# Mutating a minibinder against adenine phosphoribosyltransferase

The target is adenine phosphoribosyltransferase.

Target sequence: MSDLIKNSIRAIHDYPKAGIVFRDITPLLADGAAFKATIDAFVQRYSDKNLTKIVGMEARGFIFGTALAYALGIGFVPLRKPGKLPSKTLSQSYALEYGEDALEMHVDALSADDHVLVIDDLLATGGTVLAAIKLIKQTDASVEECAFVITLKDLPGAQRLQEASIPYYTLCEF

Starting binder sequence: GELSEEEEKKLEEIFYNLLDNYQHDPDEPANPFMTFELSPKVIKEMFEDFKKNGVKAFIKELKEIGEKILKKQ

Modelled complex:
């Protein structure tokens, strides 16, 4: 399972210099067997968790999140950068030097009746997913877990989630 | 050093948030189907440069990396 998914993700090693690797998910998306295996792995884990919504982070989290939401028969909620969602939004900033960026979600997207999964393609340094959790916590919704296709084991994202007592699950590690 | 342990930890958090934010930005050269990972050595070098040169220079460095991979493809 993990090898099928890992082998479908294109890598461009050590470009433009040593220690930089680009990961490209388009071959995974184009391979029906690999893409189905990816979504089915999340379905197997989450089908009995009584989830009401999948919350996905722009943009690659939309890909996996909408497919999973469809497979589970539940709704999907996008999180986007400021100014990208129309109508009233909740906002959660996170620190940048001499400024901030933020994630936004519609004010009516989640309520106390919601039990959600947060999904993205990659857990690397963890900044965006930590902001997503804080944003959801501005509602009374509960979070089951954070789910990722890939976690980069040599980067601090997993440790940051563990230190915040946020459970996470990943299909692959690099 | 010049920075306290608390000041350096805060800058490191900002650095990781900036890096992660750029990896999730679909509007510019790092297209919505690609991301990049950096080795621990490169991360350390980038963080030292970030502390020295600030946020503007760091974002420019990230954009240049993204532009190079797009030109290769």
């Amino acid at each position: 399972m993990s090898d099928l998914i890992k082998n479908s993700i294109r890598a461009i090693h050590d470009y433009p210099k040593a220690g930089i690797v680009f990961r490209d998910i388009t071959p995974l998306l184009a391979d029906g067997a690999a893409f189905k295996a990816t979504i089915d792995a999340f379905v197997q884990r989450y089908s009995d968790k009584n989830l009401t919504k999948i919350v996905g982070m722009e943009a690659r989290g939309f890909i996996f999140g909408t497919a999973l939401a469809y497979a589970l028969g539940i709704g999907f909620v996008p999180l986007r950068k400021p100014g990208k969602l129309p109508s009233k939004t909740l906002s959660q900033s996170y620190a940048l030097e001499y400024g901030e960026d933020a994630l936004e979600m519609h004010v009516d997207a989640l309520s106390a009746d919601d039990h959600v999964l947060v999904i993205d393609d990659l857990l690397a340094t963890g900044g965006t997913v930590l902001a997503a959790i804080k944003l959801i916590k501005q509602t009374d919704a509960s979070v089951e877990e954070c789910a990722f296709v890939i976690t980069l084991k040599d980067l601090p994202g997993a440790q940051r989630l563990q230190e915040a007592s946020i459970p996470y699950y990943t299909l692959c590690e690099f | 050093g010049e920075l306290s342990e608390e000041e350096e930890k805060k800058l490191e958090e900002i650095f990781y948030n900036l890096l992660d934010n750029y990896q999730h930005d679909p509007d510019e050269p790092a297209n919505p189907f690609m991301t990049f990972e950096l080795s621990p050595k490169v991360i350390k070098e980038m963080f030292e440069d970030f502390k020295k040169n600030g946020v503007k220079a760091f974002i420019k460095e990230l954009k240049e990396i993204g532009e190079k991979i797009l030109k290769k493809q």

All structures and binding outcomes here are predicted by computation, and none has been measured experimentally.

1. The first design combines Thr35→Phe, in the binder's strand, with Lys72→Asn, near its C-terminus. Computed binding is essentially unchanged. Phe35 keeps the threonine's backbone hydrogen bond to target Arg23 and its packing against Arg23 and Leu122, and also reaches target Ile150 and Phe174. Asn72 stays against target Tyr15 but gives up Ile12. A gain may be offsetting a loss, or neither may matter much. The starting binder remains the parent sequence, on which the next design is built.

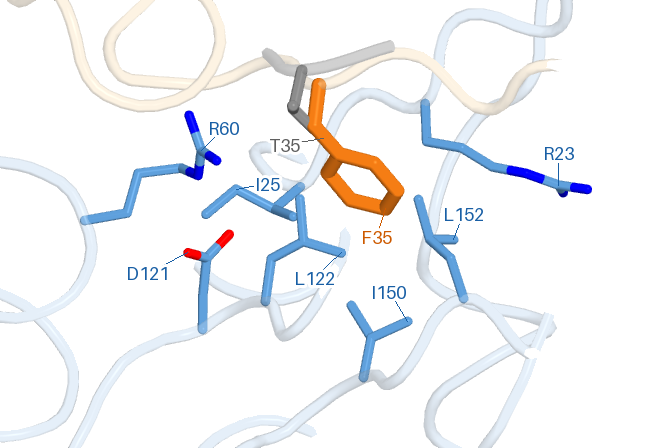
Thr35→Phe, with the old side chain in gray, the new one in orange, and target residues including Arg23, Leu122 and Ile150 in blue. In every panel, a dashed line is a polar contact in that particular model; the description keeps to bonds found in a majority of the models.

2. Val55→Ile, in the binder's third helix, is predicted to be neutral. Valine rests against target Glu97, whereas the slightly larger isoleucine only grazes neighboring Tyr98. The extra carbon seems to find little to do beside this target loop, and the mutation is not kept.

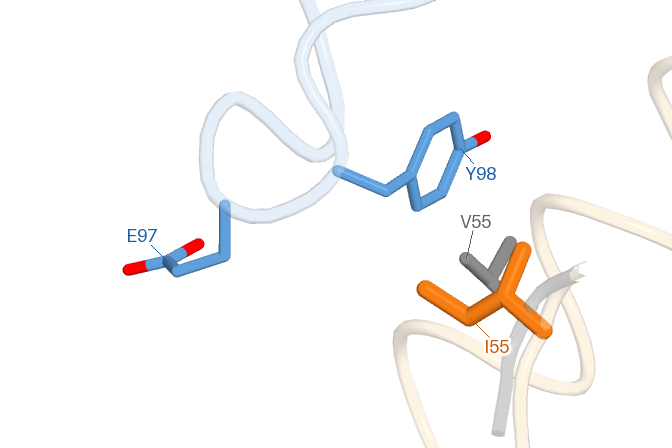
Val55→Ile beside target Glu97 and Tyr98.

3. With His24→Tyr, in the binder's first helix, computed binding goes down. Histidine hydrogen-bonds to target Asp120 and lies against Thr128. The variant cannot be placed reliably on the target, so its contacts are unknown, but the longer tyrosine may be unable to reproduce that polar fit. His24 stays.

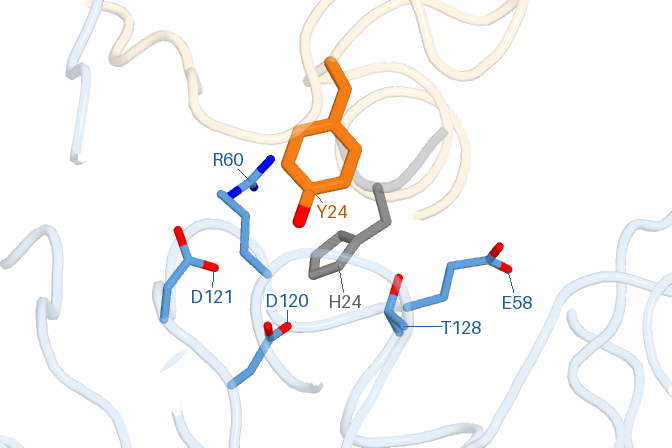
His24→Tyr, overlaid on the parent's pose, with target Asp120, Asp121 and Thr128.

4. Tyr16→Ser, also in the first helix, is predicted to be strongly deleterious. The tyrosine packs against target Thr125 and Pro156, and its backbone hydrogen-bonds to Thr125. No dependable arrangement emerges for the serine design. Serine could in principle make the same backbone bond, so the likelier cost is the broad packing surface of the ring. The parent sequence keeps Tyr16.

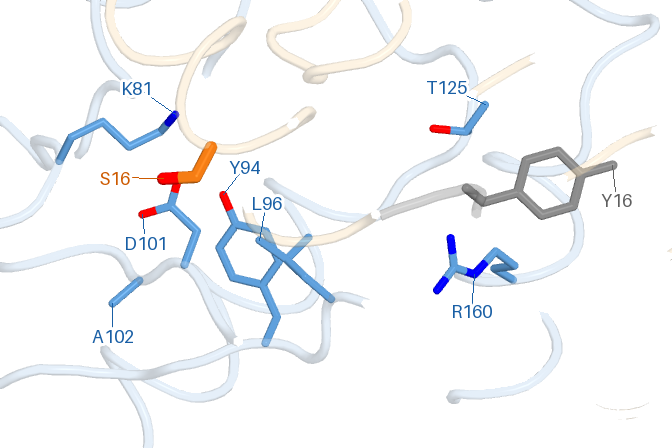
Tyr16→Ser, overlaid on the parent's pose, among target residues including Tyr94, Thr125 and Arg160.

5. Met34→Asp, in the binder's strand, lowers computed binding. Methionine lies against target Phe22 and Asp24, with a backbone hydrogen bond to Arg60. The variant's position is uncertain, but a short, charged side chain would plausibly cover target Phe22 poorly and be repelled by Asp24. Methionine is retained.

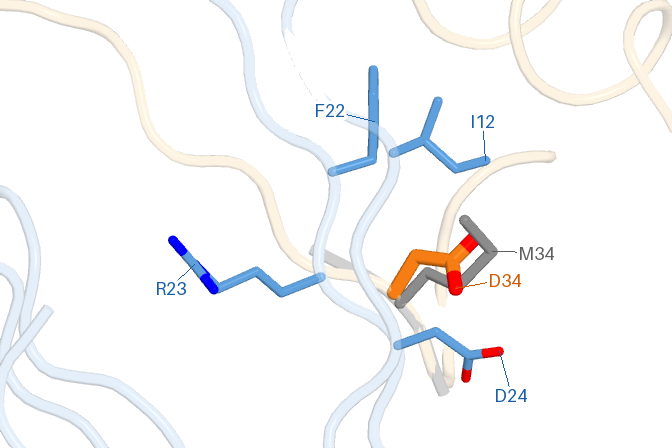
Met34→Asp with target Ile12, Phe22, Arg23 and Asp24.

6. Further along the strand, Glu37→Ile is predicted to be deleterious. Glutamate pairs its backbone with target Val21, forms a salt bridge with Arg23 and touches Leu152. The isoleucine design yields no trustworthy model of the complex. Its branched hydrocarbon side chain cannot offer the target's arginine a polar partner, which may account for the decline. The mutation is dropped.

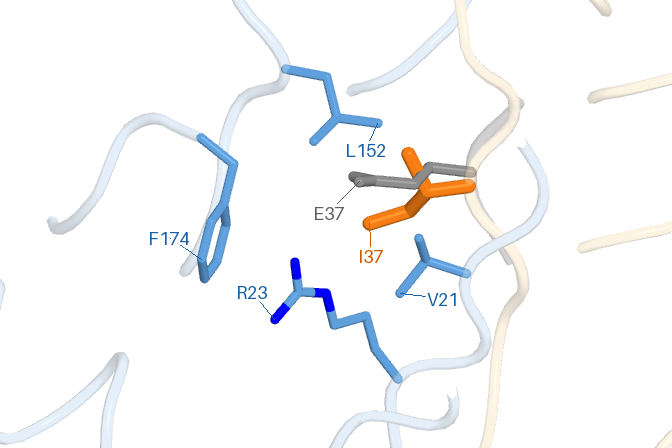
Glu37→Ile with target Val21, Arg23, Leu152 and Phe174.

7. Leu18→Ala, in the first helix, leaves computed binding about where it was. Leucine leans on target Leu96, which alanine scarcely reaches. This hydrophobic contact apparently contributes little, a reminder that a residue can touch the target without being needed. The parent sequence is unchanged.

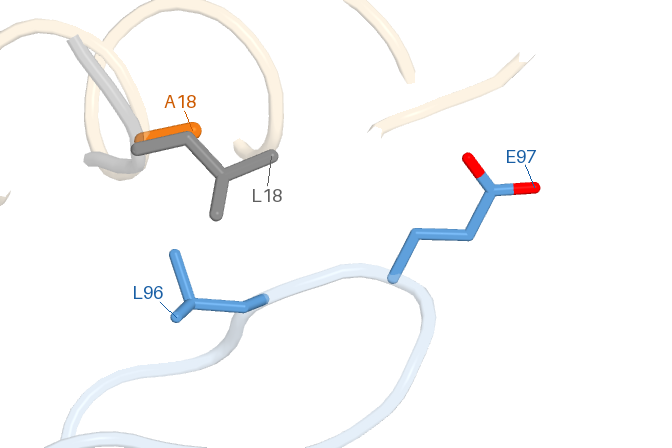
Leu18→Ala beside target Leu96 and Glu97.

8. The next design carries Phe36→Ile, in the strand, and computed binding goes up. Phenylalanine contacts target Phe22, while isoleucine contacts both Phe22 and Ile20. Beta-branched residues suit strands, and this one may fit the hydrophobic face of the target's strand better. Elsewhere, binder Glu37 gains contact with target Phe174, although binder Asp27 loses its salt bridge to target Lys84. This design becomes the parent sequence.

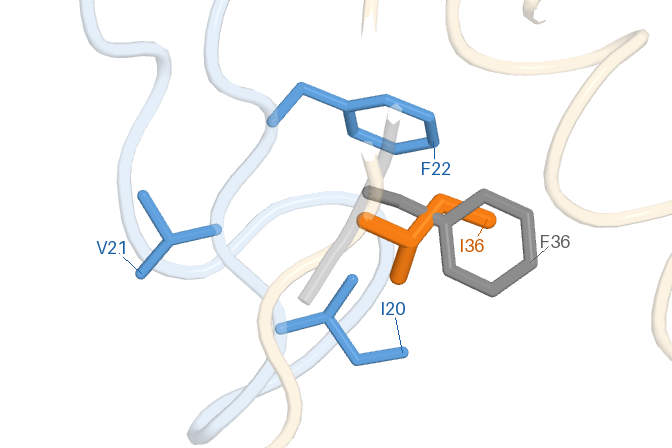
Phe36→Ile against target Ile20, Val21 and Phe22.

9. Pro32→Arg, in the loop leading into the binder's strand, is predicted to be beneficial. Both residues only brush target Arg60, so direct contacts do not explain the result. New packing appears between binder Asp20 and target Thr128, and between binder Met34 and target Arg23, perhaps because removing proline lets the backbone settle differently. Arg32 joins Ile36 in the parent sequence.

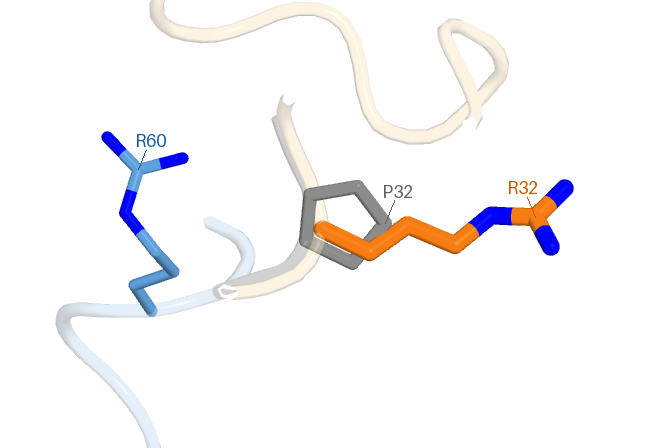
Pro32→Arg near target Arg60.

10. Arg32→Leu and Phe33→Pro are made together in that loop, and computed binding falls sharply. Leu32, like the arginine, makes only glancing contact with the target. Phe33 sits among target Ile25, Thr26, Leu29 and Ile63, whereas proline keeps the backbone hydrogen bond with Ile25 but packs only against Thr26. Uncovering this largely hydrophobic patch is a plausible cause, though the effects of the two mutations cannot be separated. Neither is carried forward.

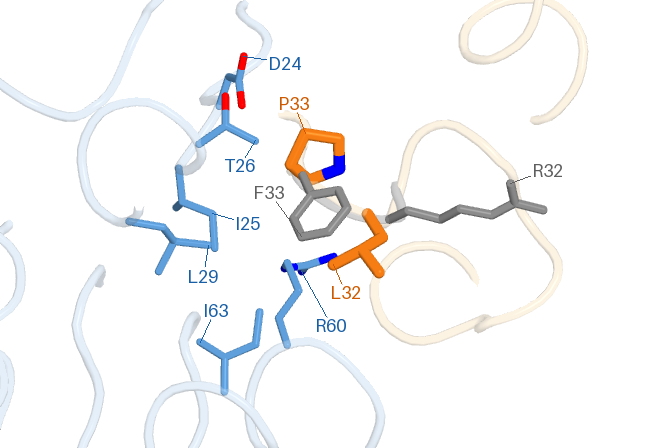
Arg32→Leu and Phe33→Pro with target Ile25, Thr26, Leu29, Arg60 and Ile63.

11. Pairing Leu18→Ala, in the first helix, with Glu37→Gln, in the strand, raises computed binding. Ala18 again gives up most of the contact with target Leu96. Gln37 preserves the backbone pairing with target Val21 and the packing against Val21, Leu152 and Phe174, while a hydrogen bond replaces the salt bridge to Arg23. It also removes a negative charge close to target Asp154. Since Leu18→Ala alone is neutral in design 7, relief of that repulsion is the likelier explanation, although that comparison uses an earlier parent. Both mutations enter the parent sequence.

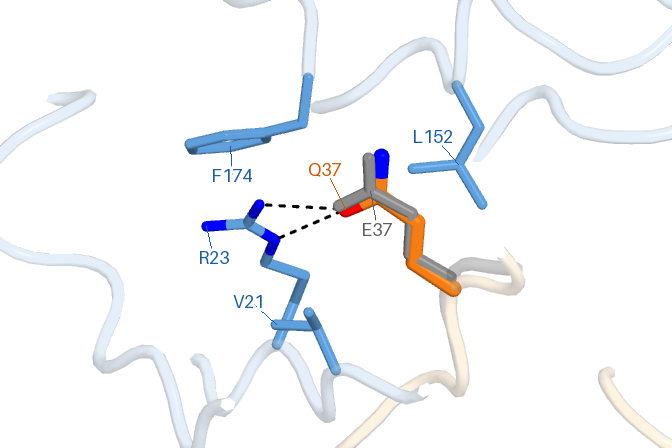
Glu37→Gln with target Val21, Arg23, Leu152 and Phe174.

12. In the strand, Met34→Phe is predicted to be strongly deleterious. Phenylalanine still touches target Phe22 and Asp24 and keeps the backbone bond to Arg60, but loses methionine's contact with Arg23. Binder Asp20 also stops packing against target Thr128. These changes look modest for so large a drop, but a rigid ring may fit poorly where flexible methionine can adapt. Met34 stays.

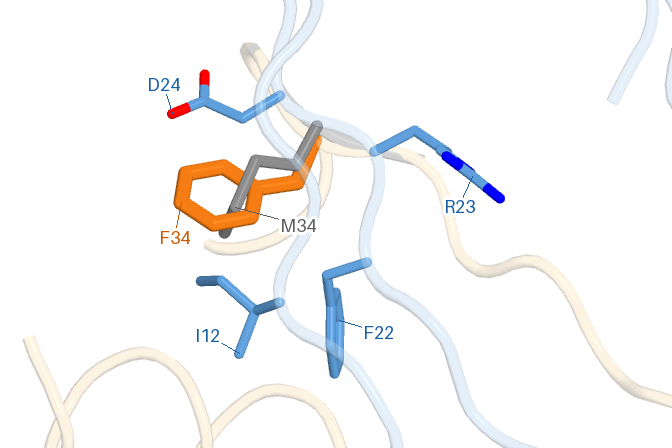
Met34→Phe beside target Phe22, Arg23 and Asp24.

13. Thr35→Phe returns to the strand, this time alone, and makes no appreciable difference to computed binding. The ring adds target Ile25, Ile150 and Phe174 to threonine's contacts with Arg23 and Leu122, and the backbone pairing survives. Other contacts shift, with binder Leu38 gaining target Ile20 and binder Gln37 no longer packing against target Val21. Wider contact evidently need not improve the prediction, and the parent sequence keeps threonine.

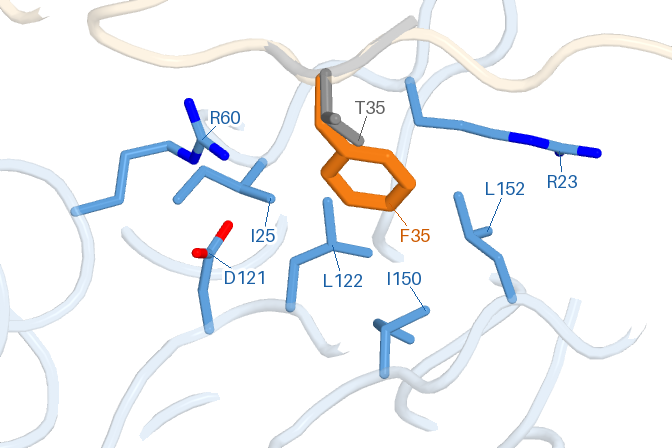
Thr35→Phe among target Arg23, Ile25, Leu122 and Ile150.

14. With Gln37→Trp, in the strand, computed binding goes down steeply. Tryptophan retains the backbone pairing with target Val21 and spreads over Arg23, Leu122, Ile150, Leu152 and Phe174, but the hydrogen bond to Arg23 disappears. Binder Tyr16 and Leu19 also lose contact with target Leu155. As with isoleucine, the missing polar interaction may matter, and the bulky ring may additionally disturb the seating of the first helix. Gln37 is retained.

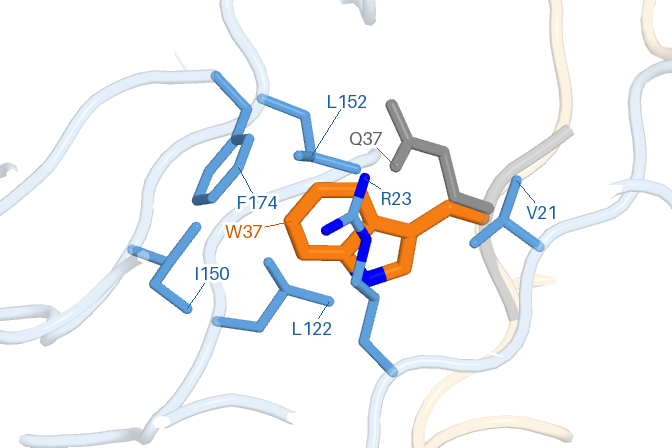
Gln37→Trp with target Val21, Arg23, Leu122, Ile150, Leu152 and Phe174.

15. The strand mutation Met34→Glu is predicted to be highly deleterious. Glutamate keeps contact with target Phe22 and Asp24 but loses Arg23, and it brings a negative charge close to that of Asp24. Binder Tyr16 and Leu19 again lose their hold on target Leu155. Repulsion could explain both acidic substitutions here, while the phenylalanine result suggests that shape matters as well. The mutation is discarded.

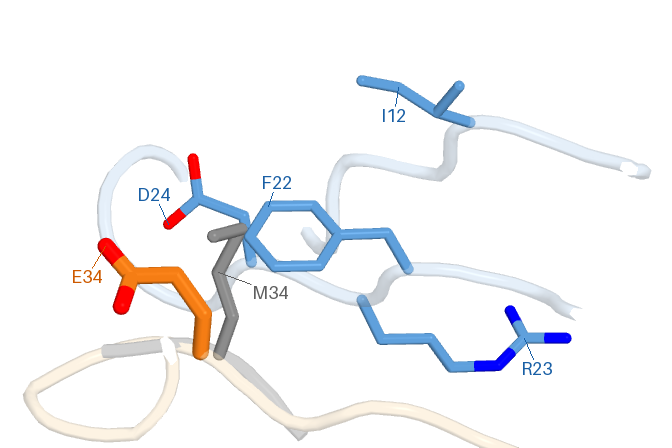
Met34→Glu beside target Phe22, Arg23 and Asp24.

16. Phe33→His, in the loop before the strand, brings computed binding down. Histidine maintains the backbone bond with target Ile25 and the contact with Thr26, but no longer reaches Leu29 or Ile63. A smaller, more polar ring probably suits these hydrophobic residues less well, consistent with the contacts proline loses in design 10. Phe33 remains.

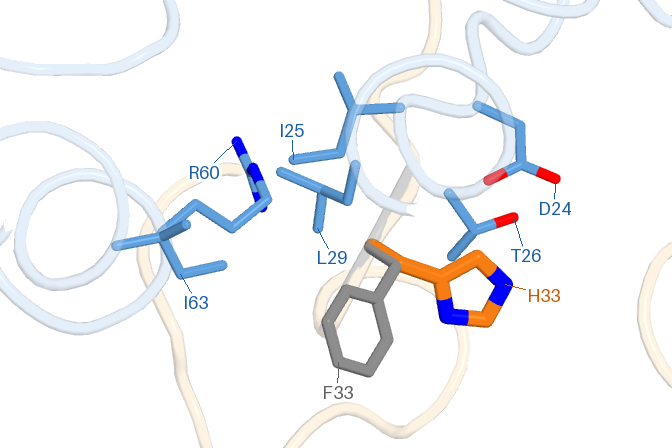
Phe33→His with target Ile25, Thr26, Leu29 and Ile63.

The best sequence overall is design 11, which carries Leu18→Ala, Pro32→Arg, Phe36→Ile and Glu37→Gln. Its computed binding is far above that of the starting binder, and its interface is predicted with confidence.

Final binder sequence: GELSEEEEKKLEEIFYNALDNYQHDPDEPANRFMTIQLSPKVIKEMFEDFKKNGVKAFIKELKEIGEKILKKQ

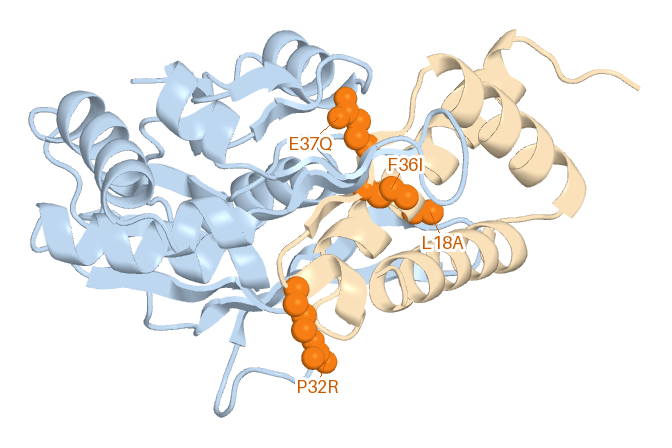
The whole final complex, with the target in pale blue, the binder in pale orange and the side chains that differ from the start as orange spheres.

For this target, the predictions favor a binder whose residues 33, 35 and 37 pair through the backbone with target Ile25, Arg23 and Val21. Along this stretch of the binder they favor hydrophobic Phe33 to cover target Leu29 and Ile63, flexible and uncharged Met34 beside target Phe22 and Asp24, and branched Ile36 against target Ile20 and Phe22. Binder position 37 appears best served by a neutral polar side chain that can hydrogen-bond to target Arg23 without repelling Asp154. Arginine is preferred to proline at binder position 32, for reasons the contacts leave unclear.

In the binder's first helix, the predictions favor the ring of Tyr16 against target Thr125 and Pro156, and His24 as a hydrogen-bond partner for target Asp120. Binder positions 18, 35 and 55 tolerate the substitutions tried. The predictions argue against serine at 16, tyrosine at 24, loss of hydrophobic reach at 33, an acid or phenylalanine at 34, and isoleucine or tryptophan at 37. At the positions explored, matching local shape and charge seems to count for more than adding bulk.